Substitutions in a minibinder against a nitroreductase domain-containing protein

The target is a nitroreductase domain-containing protein from Dothideomycetes.

Target sequence: MMAYTTPFLDAVAKRRSVYTLTNTSPVSQTRITEIVHEALKYCPTPFNVRSNRCIILYGAEHTALWTHTEEIMPSCAPKDLFNLLVPRIGIFKRAYGTVLFFDDPTTVSNLPDMFKPVFKEFANVHEPASGMLQFVVWTALEAEGLGCNLQHYQPHILPWIRKKYNVPESWTLEAQLVFGEMTEGPGDEPERTYLEESLKVFGGNDATGSS

Starting minibinder sequence: MHPLIKFVIRLGEGQDPSMIPFFIKILKALRDSDYSELDEDDRAEIQEIVDFLEENGYFPLPADF

Predicted structure:
């Protein structure tokens, strides 16, 4: 009998960065929105402060984001650099949609006063929570047949996003997940290994002489 | 590190390994640009990053991973 697999671990193993995307989707907007909503509902945050925030951009809104990103590149980078980036941004613009991931660090203020000093010492507690959410959304969308890639065009795009969508000044932009229907799958799978030092096990059963 | 170099490195995070040649190309274009805000120390730092990518084929992960 072959080794056992689980649907979750299969989805994790299959998740790739995919760039050959179209402006179509094999998954409805209702379903995509539901997936993001479920991820927000179930992904943990420290002390359940619910610090994650998402905006989903479809259609003209998605196009407007990446059009803006193209337009600001000359003010952000020298000519030789933005000439290379603009075609890449064009790939994102021609995709189907974008999920914007934010944190709201002011959620600490919702804690009883006795907990607030603890959070001052852990200024980055929201970043791991955002990373879990980003991974869950990415993996779930690809498990439904979409291709996605994760982008980090903040801080350059954040001012425009704040103005256009009335995003509170307190929110920090963590990532942009671009998604759409794949015209091609991802390229050759990279060798997937782990460093020997990444996992140590103690207290296991050792049937014979292996230690 | 100059903010523009940090921006390019940040763009590389989370990308498929097949994108490494593209990021090497971007970094070389930045290194060779006449952008007045980059000095020789910045260009040397870019060169170190290019050397790392050409040798290893990936962006560095956080220190513990």
């Amino acid at each position: 009998m072959m080794a056992y697999t689980t649907p979750f671990l299969d989805a994790v193993a299959k998740r790739r960065s995919v760039y050959t995307l179209t402006n179509t989707s094999p998954v409805s907007q209702t379903r995509i929105t539901e997936i993001v909503h479920e991820a927000l509902k179930y992904c943990p945050t420290p002390f359940n402060v619910r610090s994650n925030r998402c905006i989903i951009l479809y259609g003209a809104e998605h196009t407007a984001l990446w059009t803006h990103t193209e337009e600001i590149m000359p003010s952000c980078a020298p000519k030789d650099l933005f000439n290379l980036l603009v075609p890449r941004i064009g790939i994102f613009k021609r995709a189907y949609g974008t999920v914007l991931f934010f944190d709201d660090p002011t959620t600490v203020s919702n804690l009883p006063d006795m907990f607030k000093p603890v959070f001052k010492e852990f200024a980055n507690v929201h970043e791991p929570a955002s990373g879990m959410l980003q991974f869950v959304v990415w993996t779930a969308l690809e498990a439904e047949g979409l291709g996605c890639n994760l982008q980090h065009y903040q801080p350059h795009i954040l001012p425009w996003i704040r103005k256009k969508y009335n995003v509170p000044e307190s929110w920090t932009l963590e990532a942009q997940l671009v998604f759409g229907e794949m015209t091609e799958g991802p390229g050759d799978e990279p060798e997937r290994t782990y460093l020997e030092e990444s996992l140590k096990v103690f207290g296991g059963n050792d049937a014979t002489g292996s230690s | 590190m100059h903010p523009l170099i940090k921006f390019v490195i940040r763009l590389g995070e989370g990308q498929d390994p097949s994108m490494i040649p593209f990021f090497i190309k971007i970094l070389k274009a930045l290194r060779d640009s006449d952008y007045s805000e980059l000095d020789e120390d910045d260009r040397a730092e870019i060169q170190e990053i290019v050397d790392f990518l050409e040798e290893n084929g990936y962006f560095p992960l956080p220190a513990d991973f």

All structures and binding outcomes described here are computed predictions, and none has been measured experimentally.

Design 1. The substitution is L to M at position 4, and predicted affinity rises. In the binder's first helix, L4 rests against target A77, P78 and L81. Methionine keeps A77 and P78 but gives up L81, while binder S33 gains a contact with target P78. A flexible, unbranched side chain may let the binder settle more comfortably around this nonpolar loop. M4 is carried forward.

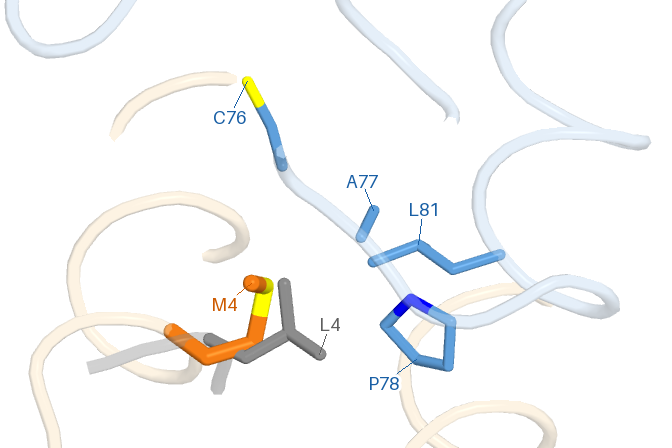
L to M at position 4, with the old side chain in gray, the new one in orange, and target C76, A77, P78 and L81 in blue. Dashes in these pictures mark polar contacts in a single prediction; the text follows the consensus of the predictions, so the two can differ.

Design 2. Changing D to Y at position 16 gives a far poorer predicted binder than the best design so far. Binder D16 sits in a loop, where it forms a salt bridge with target R16, lies against target Y19 and makes backbone hydrogen bonds to target S17 and Y19. With tyrosine there, the binder cannot be placed reliably on the target. Losing the negative charge and adding a bulky ring could both contribute.

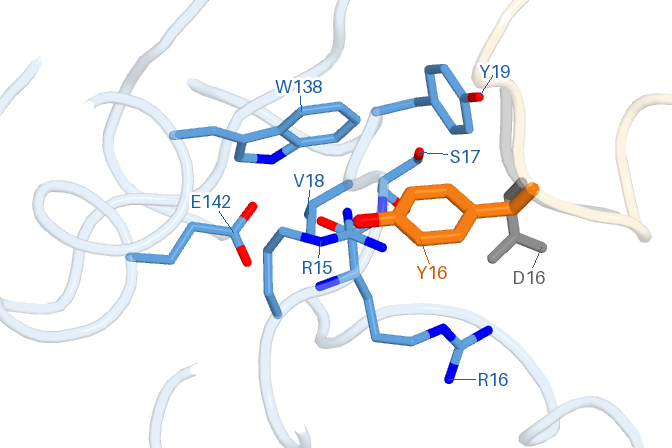
D to Y at position 16, overlaid on the earlier pose near target R16, S17 and Y19.

Design 3. This design combines R to K at position 10, G to A at position 14 and I to P at position 26, and the modelled interface deteriorates sharply. Beforehand, binder R10 touches target H152, G14 makes a backbone hydrogen bond to target S17, and I26 meets target L81 and L84. Afterwards, no dependable binding arrangement emerges. Proline is a natural suspect because it lacks the amide hydrogen that would help hold the second helix together, but the other substitutions may share the blame.

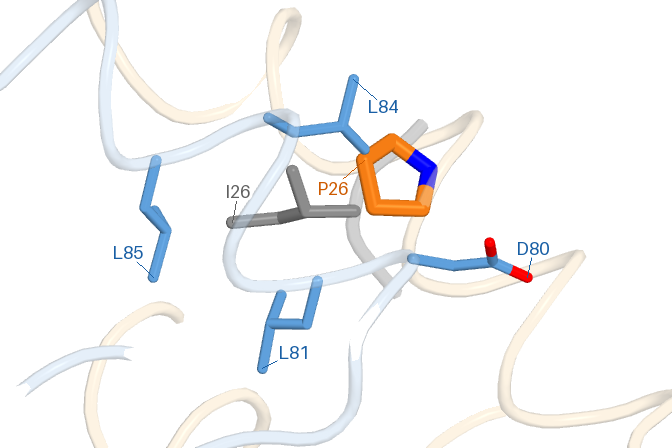
I to P at position 26, overlaid on the earlier pose beside target L81, L84 and L85.

Design 4. With F to Y at position 22, the predicted effect is negative. F22, on the binder's second helix, lies against target L84 and R88, whereas the variant's placement is uncertain. Tyrosine adds only a hydroxyl, so the site may lack either room or a hydrogen-bonding partner for that group.

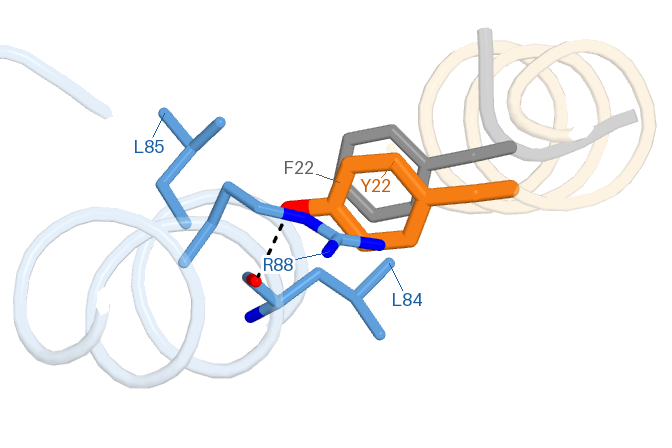
F to Y at position 22, with target L84, L85 and R88.

Design 5. The substitutions are M to R at position 4, V to L at position 8 and A to L at position 29. Predicted affinity falls steeply. In the best design so far, binder M4 meets target A77 and P78, V8 meets target L81, and A29 meets target D80. The new complex is too uncertain for its contacts to be read. Arginine brings charge to a nonpolar patch and both leucines add bulk, but these possible costs cannot be separated.

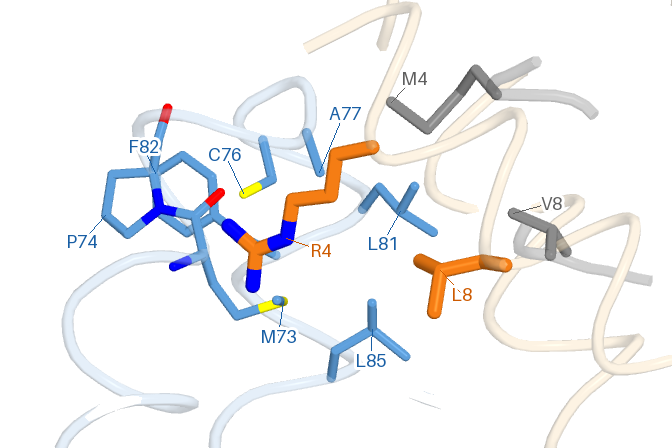
M to R at position 4 and V to L at position 8, overlaid on the earlier pose near target A77, L81, F82 and L85.

Design 6. Substituting Y to W at position 35 leaves predicted affinity about the same. This binder loop residue leans on target P78 in both versions. Aromatic faces pair well with proline rings, and tyrosine apparently supplies enough surface already. Y35 stays.

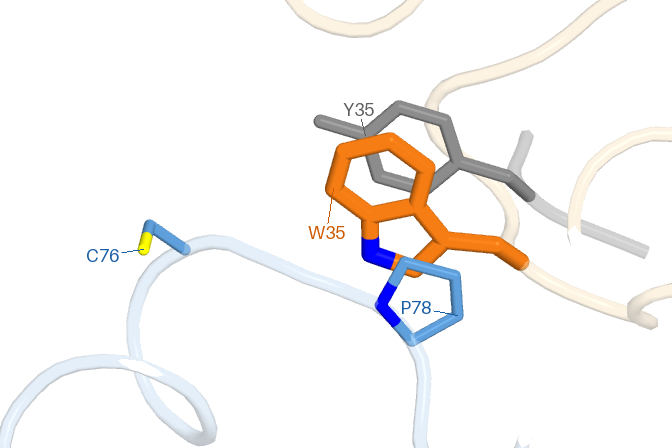
Y to W at position 35, beside target C76 and P78.

Design 7. Here E to R at position 13 accompanies Q to E at position 15, and the predicted effect is strongly negative. Binder E13 ordinarily touches target H152 and makes a backbone hydrogen bond to it. Binder Q15 hydrogen-bonds to target Y19, Q151 and the backbone of L150. The variant has no trustworthy docked position. Glutamate cannot donate hydrogen bonds as glutamine's amide does, which could undo this network, although the charge reversal at position 13 may also matter.

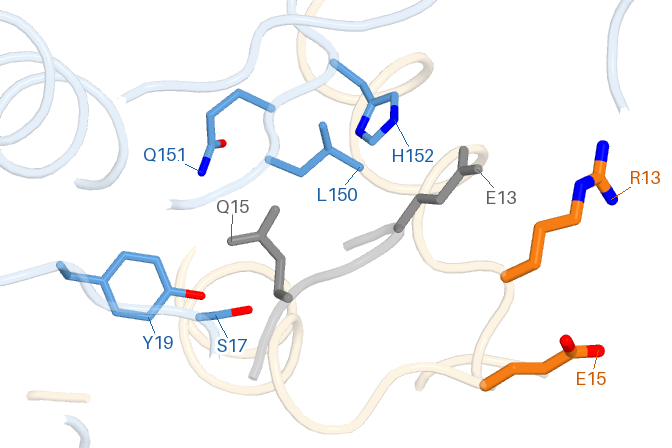
Q to E at position 15 and E to R at position 13, overlaid on the earlier pose with target Y19, L150, Q151 and H152.

Design 8. For M to Y at position 19, the predicted effect is roughly neutral. Binder M19, in the second helix, touches target Y19 and R88, while its replacement touches only R88. A ring lying against arginine may make up for the missing contact. Methionine is retained.

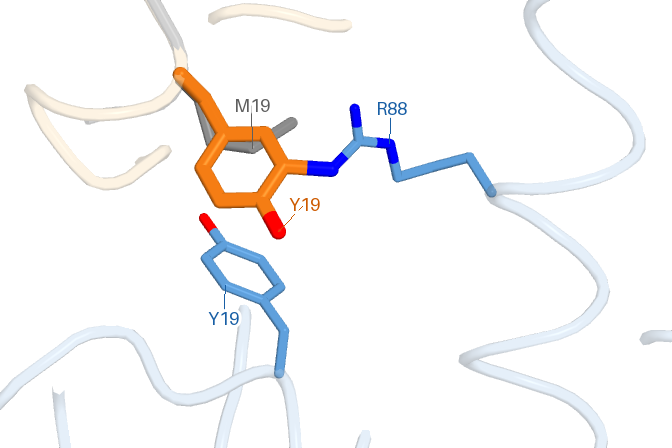
M to Y at binder position 19, with the target's Y19 and R88.

Design 9. Together, M to L at position 4, D to I at position 16 and Y to V at position 35 make a much poorer predicted binder. The old residues at 4 and 35 cover the target's A77 and P78 patch, and binder D16 pairs with target R16. No clear binding mode remains. As in design 2, a large setback accompanies removal of the aspartate, which suggests that its salt bridge matters, though it is not isolated here.

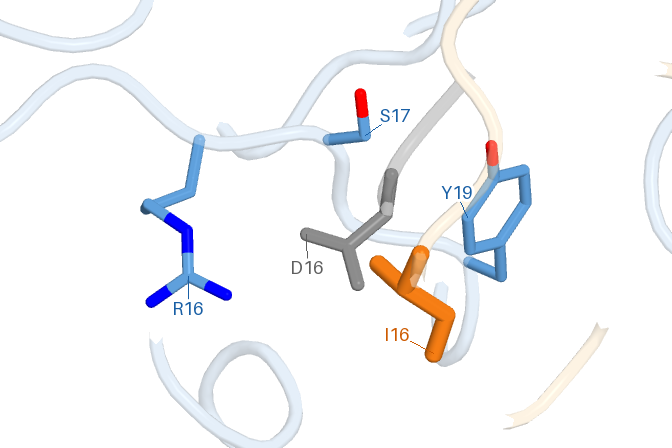
D to I at position 16, with target R16, S17 and Y19.

Design 10. The second helix receives M to L at position 19, F to Y at position 22 and I to L at position 26. Predicted affinity falls a long way. Between them, the original residues cover target Y19, L81, L84 and R88, but where the new ones sit is unresolved. Tyrosine at 22 is already unfavorable alone, so this result says little about either leucine individually.

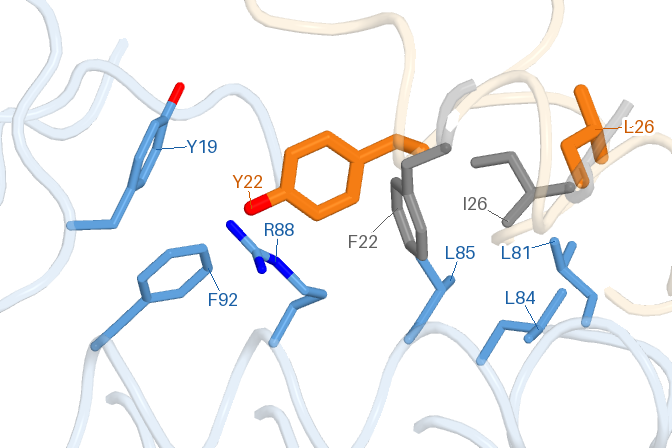
I to L at position 26 and F to Y at position 22, overlaid on the earlier pose against target L81, L84, L85 and R88.

Design 11. With K to E at position 25 and I to L at position 26, the modelled interface improves. Binder E25 touches target L84 just as lysine does. Binder L26 keeps target L81 and L84 and also reaches L85. Leucine branches farther from the backbone than isoleucine, which may suit both the binder's helix and this leucine-rich target surface, although the charge change could contribute too. Both substitutions are carried forward, alongside M4.

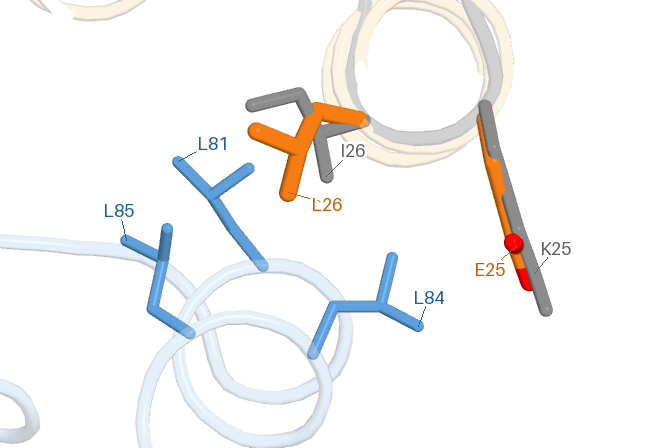
I to L at position 26 and K to E at position 25, with target L81, L84 and L85.

Design 12. Pairing M to L at position 4 with Y to S at position 58 has a large negative predicted effect. M4 rests on target A77 in the best design so far, whereas L4 only grazes target C76, A77, P78 and L81. Binder position 58, in a loop, has no consistent target contact in either form. Farther away, binder L11 loses target L85, E13 loses target H152, and G14 loses its backbone hydrogen bond to target S17. Such scattered losses suggest a shift in how the binder sits.

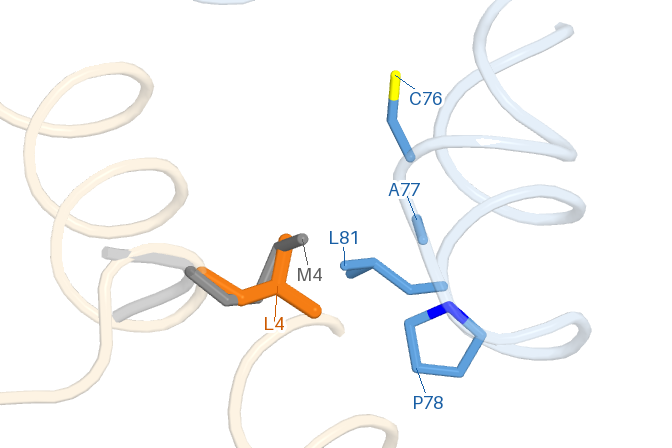
M to L at position 4, near target C76, A77, P78 and L81.

Design 13. On its own, Y to S at position 58 yields a poorer predicted binder. Neither residue steadily touches the target, yet contacts rearrange. Binder M4 and F7 gain target F82, and F22 gains target L85, while binder F7 loses target Y153 and E13 loses target H152. The effect is presumably indirect. It is milder than in design 12, implying that leucine at position 4 adds a cost there. Design 11 remains the best design so far.

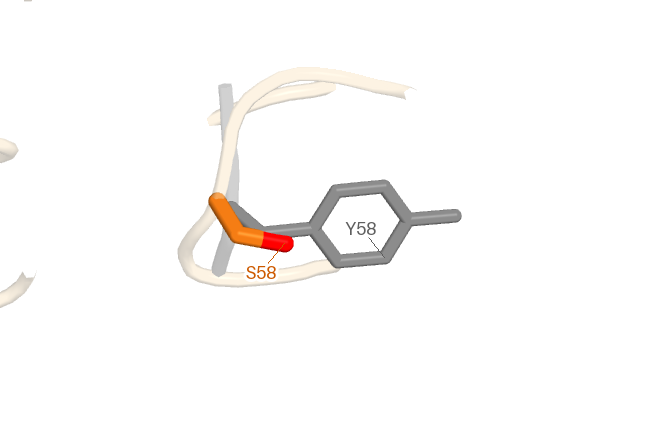
Y to S at position 58, with no target residue near enough to be drawn.

Design 14. This design joins M to L at position 4, F to Q at position 52 and Y to S at position 58, and predicted affinity rises. Binder position 4 trades target A77 for F82, F7 gains target F82 and L85, and R10 gains a backbone hydrogen bond to target H152. Neither position 52, in the third helix, nor position 58 has a steady target contact before or after. Only Q52 distinguishes this sequence from design 12, so it makes the difference in this background. The contacts do not show how, though altered packing within the binder is one possibility. All three substitutions are kept.

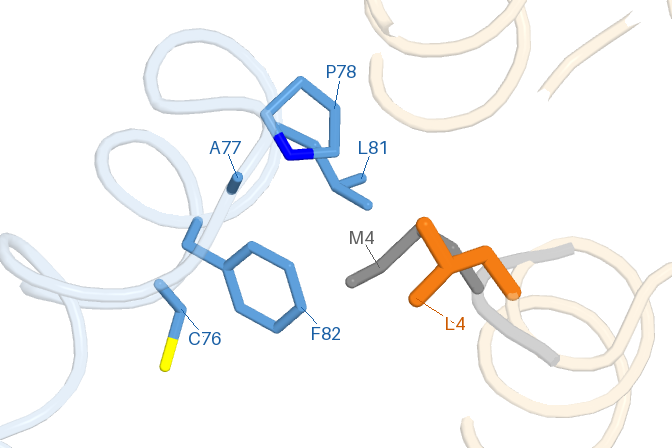
M to L at position 4, with target A77, P78, L81 and F82.

Design 15. After Y to R at position 35, the modelled interface deteriorates. Binder Y35 covers target A77 and P78, but arginine retains only P78, and binder L4 and F7 both lose target F82. Since tryptophan is tolerated in design 6, an aromatic ring may brace this edge of the interface better than a flexible, charged chain. Y35 is kept.

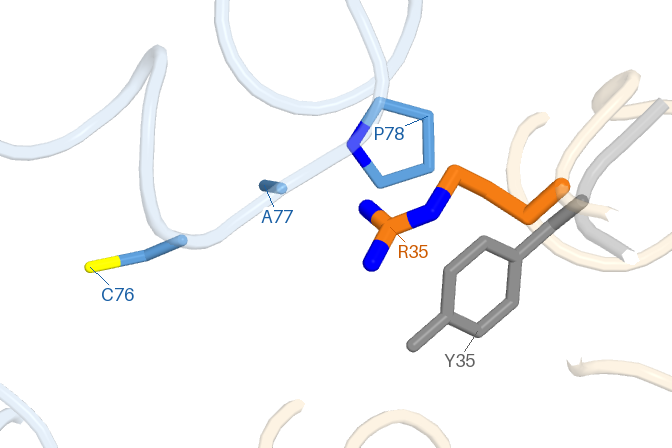
Y to R at position 35, beside target C76, A77 and P78.

The best design overall is design 14, a far better predicted binder than the start, with a confidently modelled interface. It differs from the start by K to E at position 25, I to L at position 26, F to Q at position 52 and Y to S at position 58. Position 4 has returned to leucine.

Final sequence: MHPLIKFVIRLGEGQDPSMIPFFIELLKALRDSDYSELDEDDRAEIQEIVDQLEENGSFPLPADF

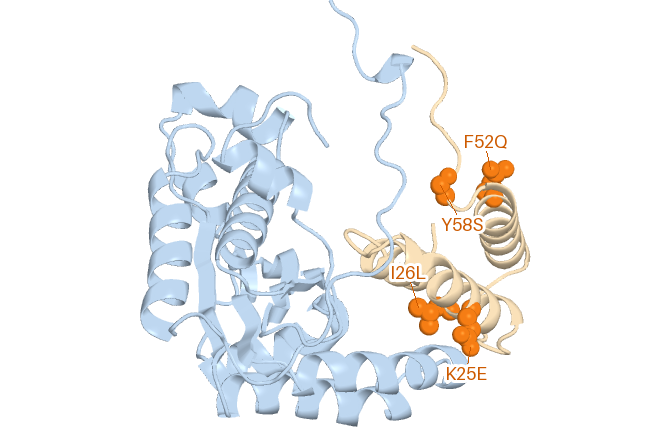
The whole final complex, with the target in pale blue, the binder in pale orange and side chains that differ from the start as orange spheres.

Against this target, the predictions favor a nonpolar binder face covering the target helix that bears L81, F82, L84 and L85. Binder L4, F7, V8, L11, F22 and L26 supply that face. Phenylalanine is preferred to tyrosine at 22, and leucine at 26 does well together with E25. The choice between leucine and methionine at 4 depends on the rest of the sequence. Position 19 accepts methionine or tyrosine against target R88, and position 35 favors an aromatic ring over target P78.

The predictions also favor keeping the binder's polar loop: G14 for its backbone hydrogen bond to target S17, the Q15 amide for target Y19, L150 and Q151, and the D16 carboxylate for target R16. They argue against bulky uncharged residues at binder position 16 and arginine at 35. Proline at 26, arginine at 4 and altered charges at 13 and 15 also look risky, though these appear only in combinations. Positions away from the target, such as 52 and 58, can change predicted affinity too, and are best judged together with the residues that make the contacts.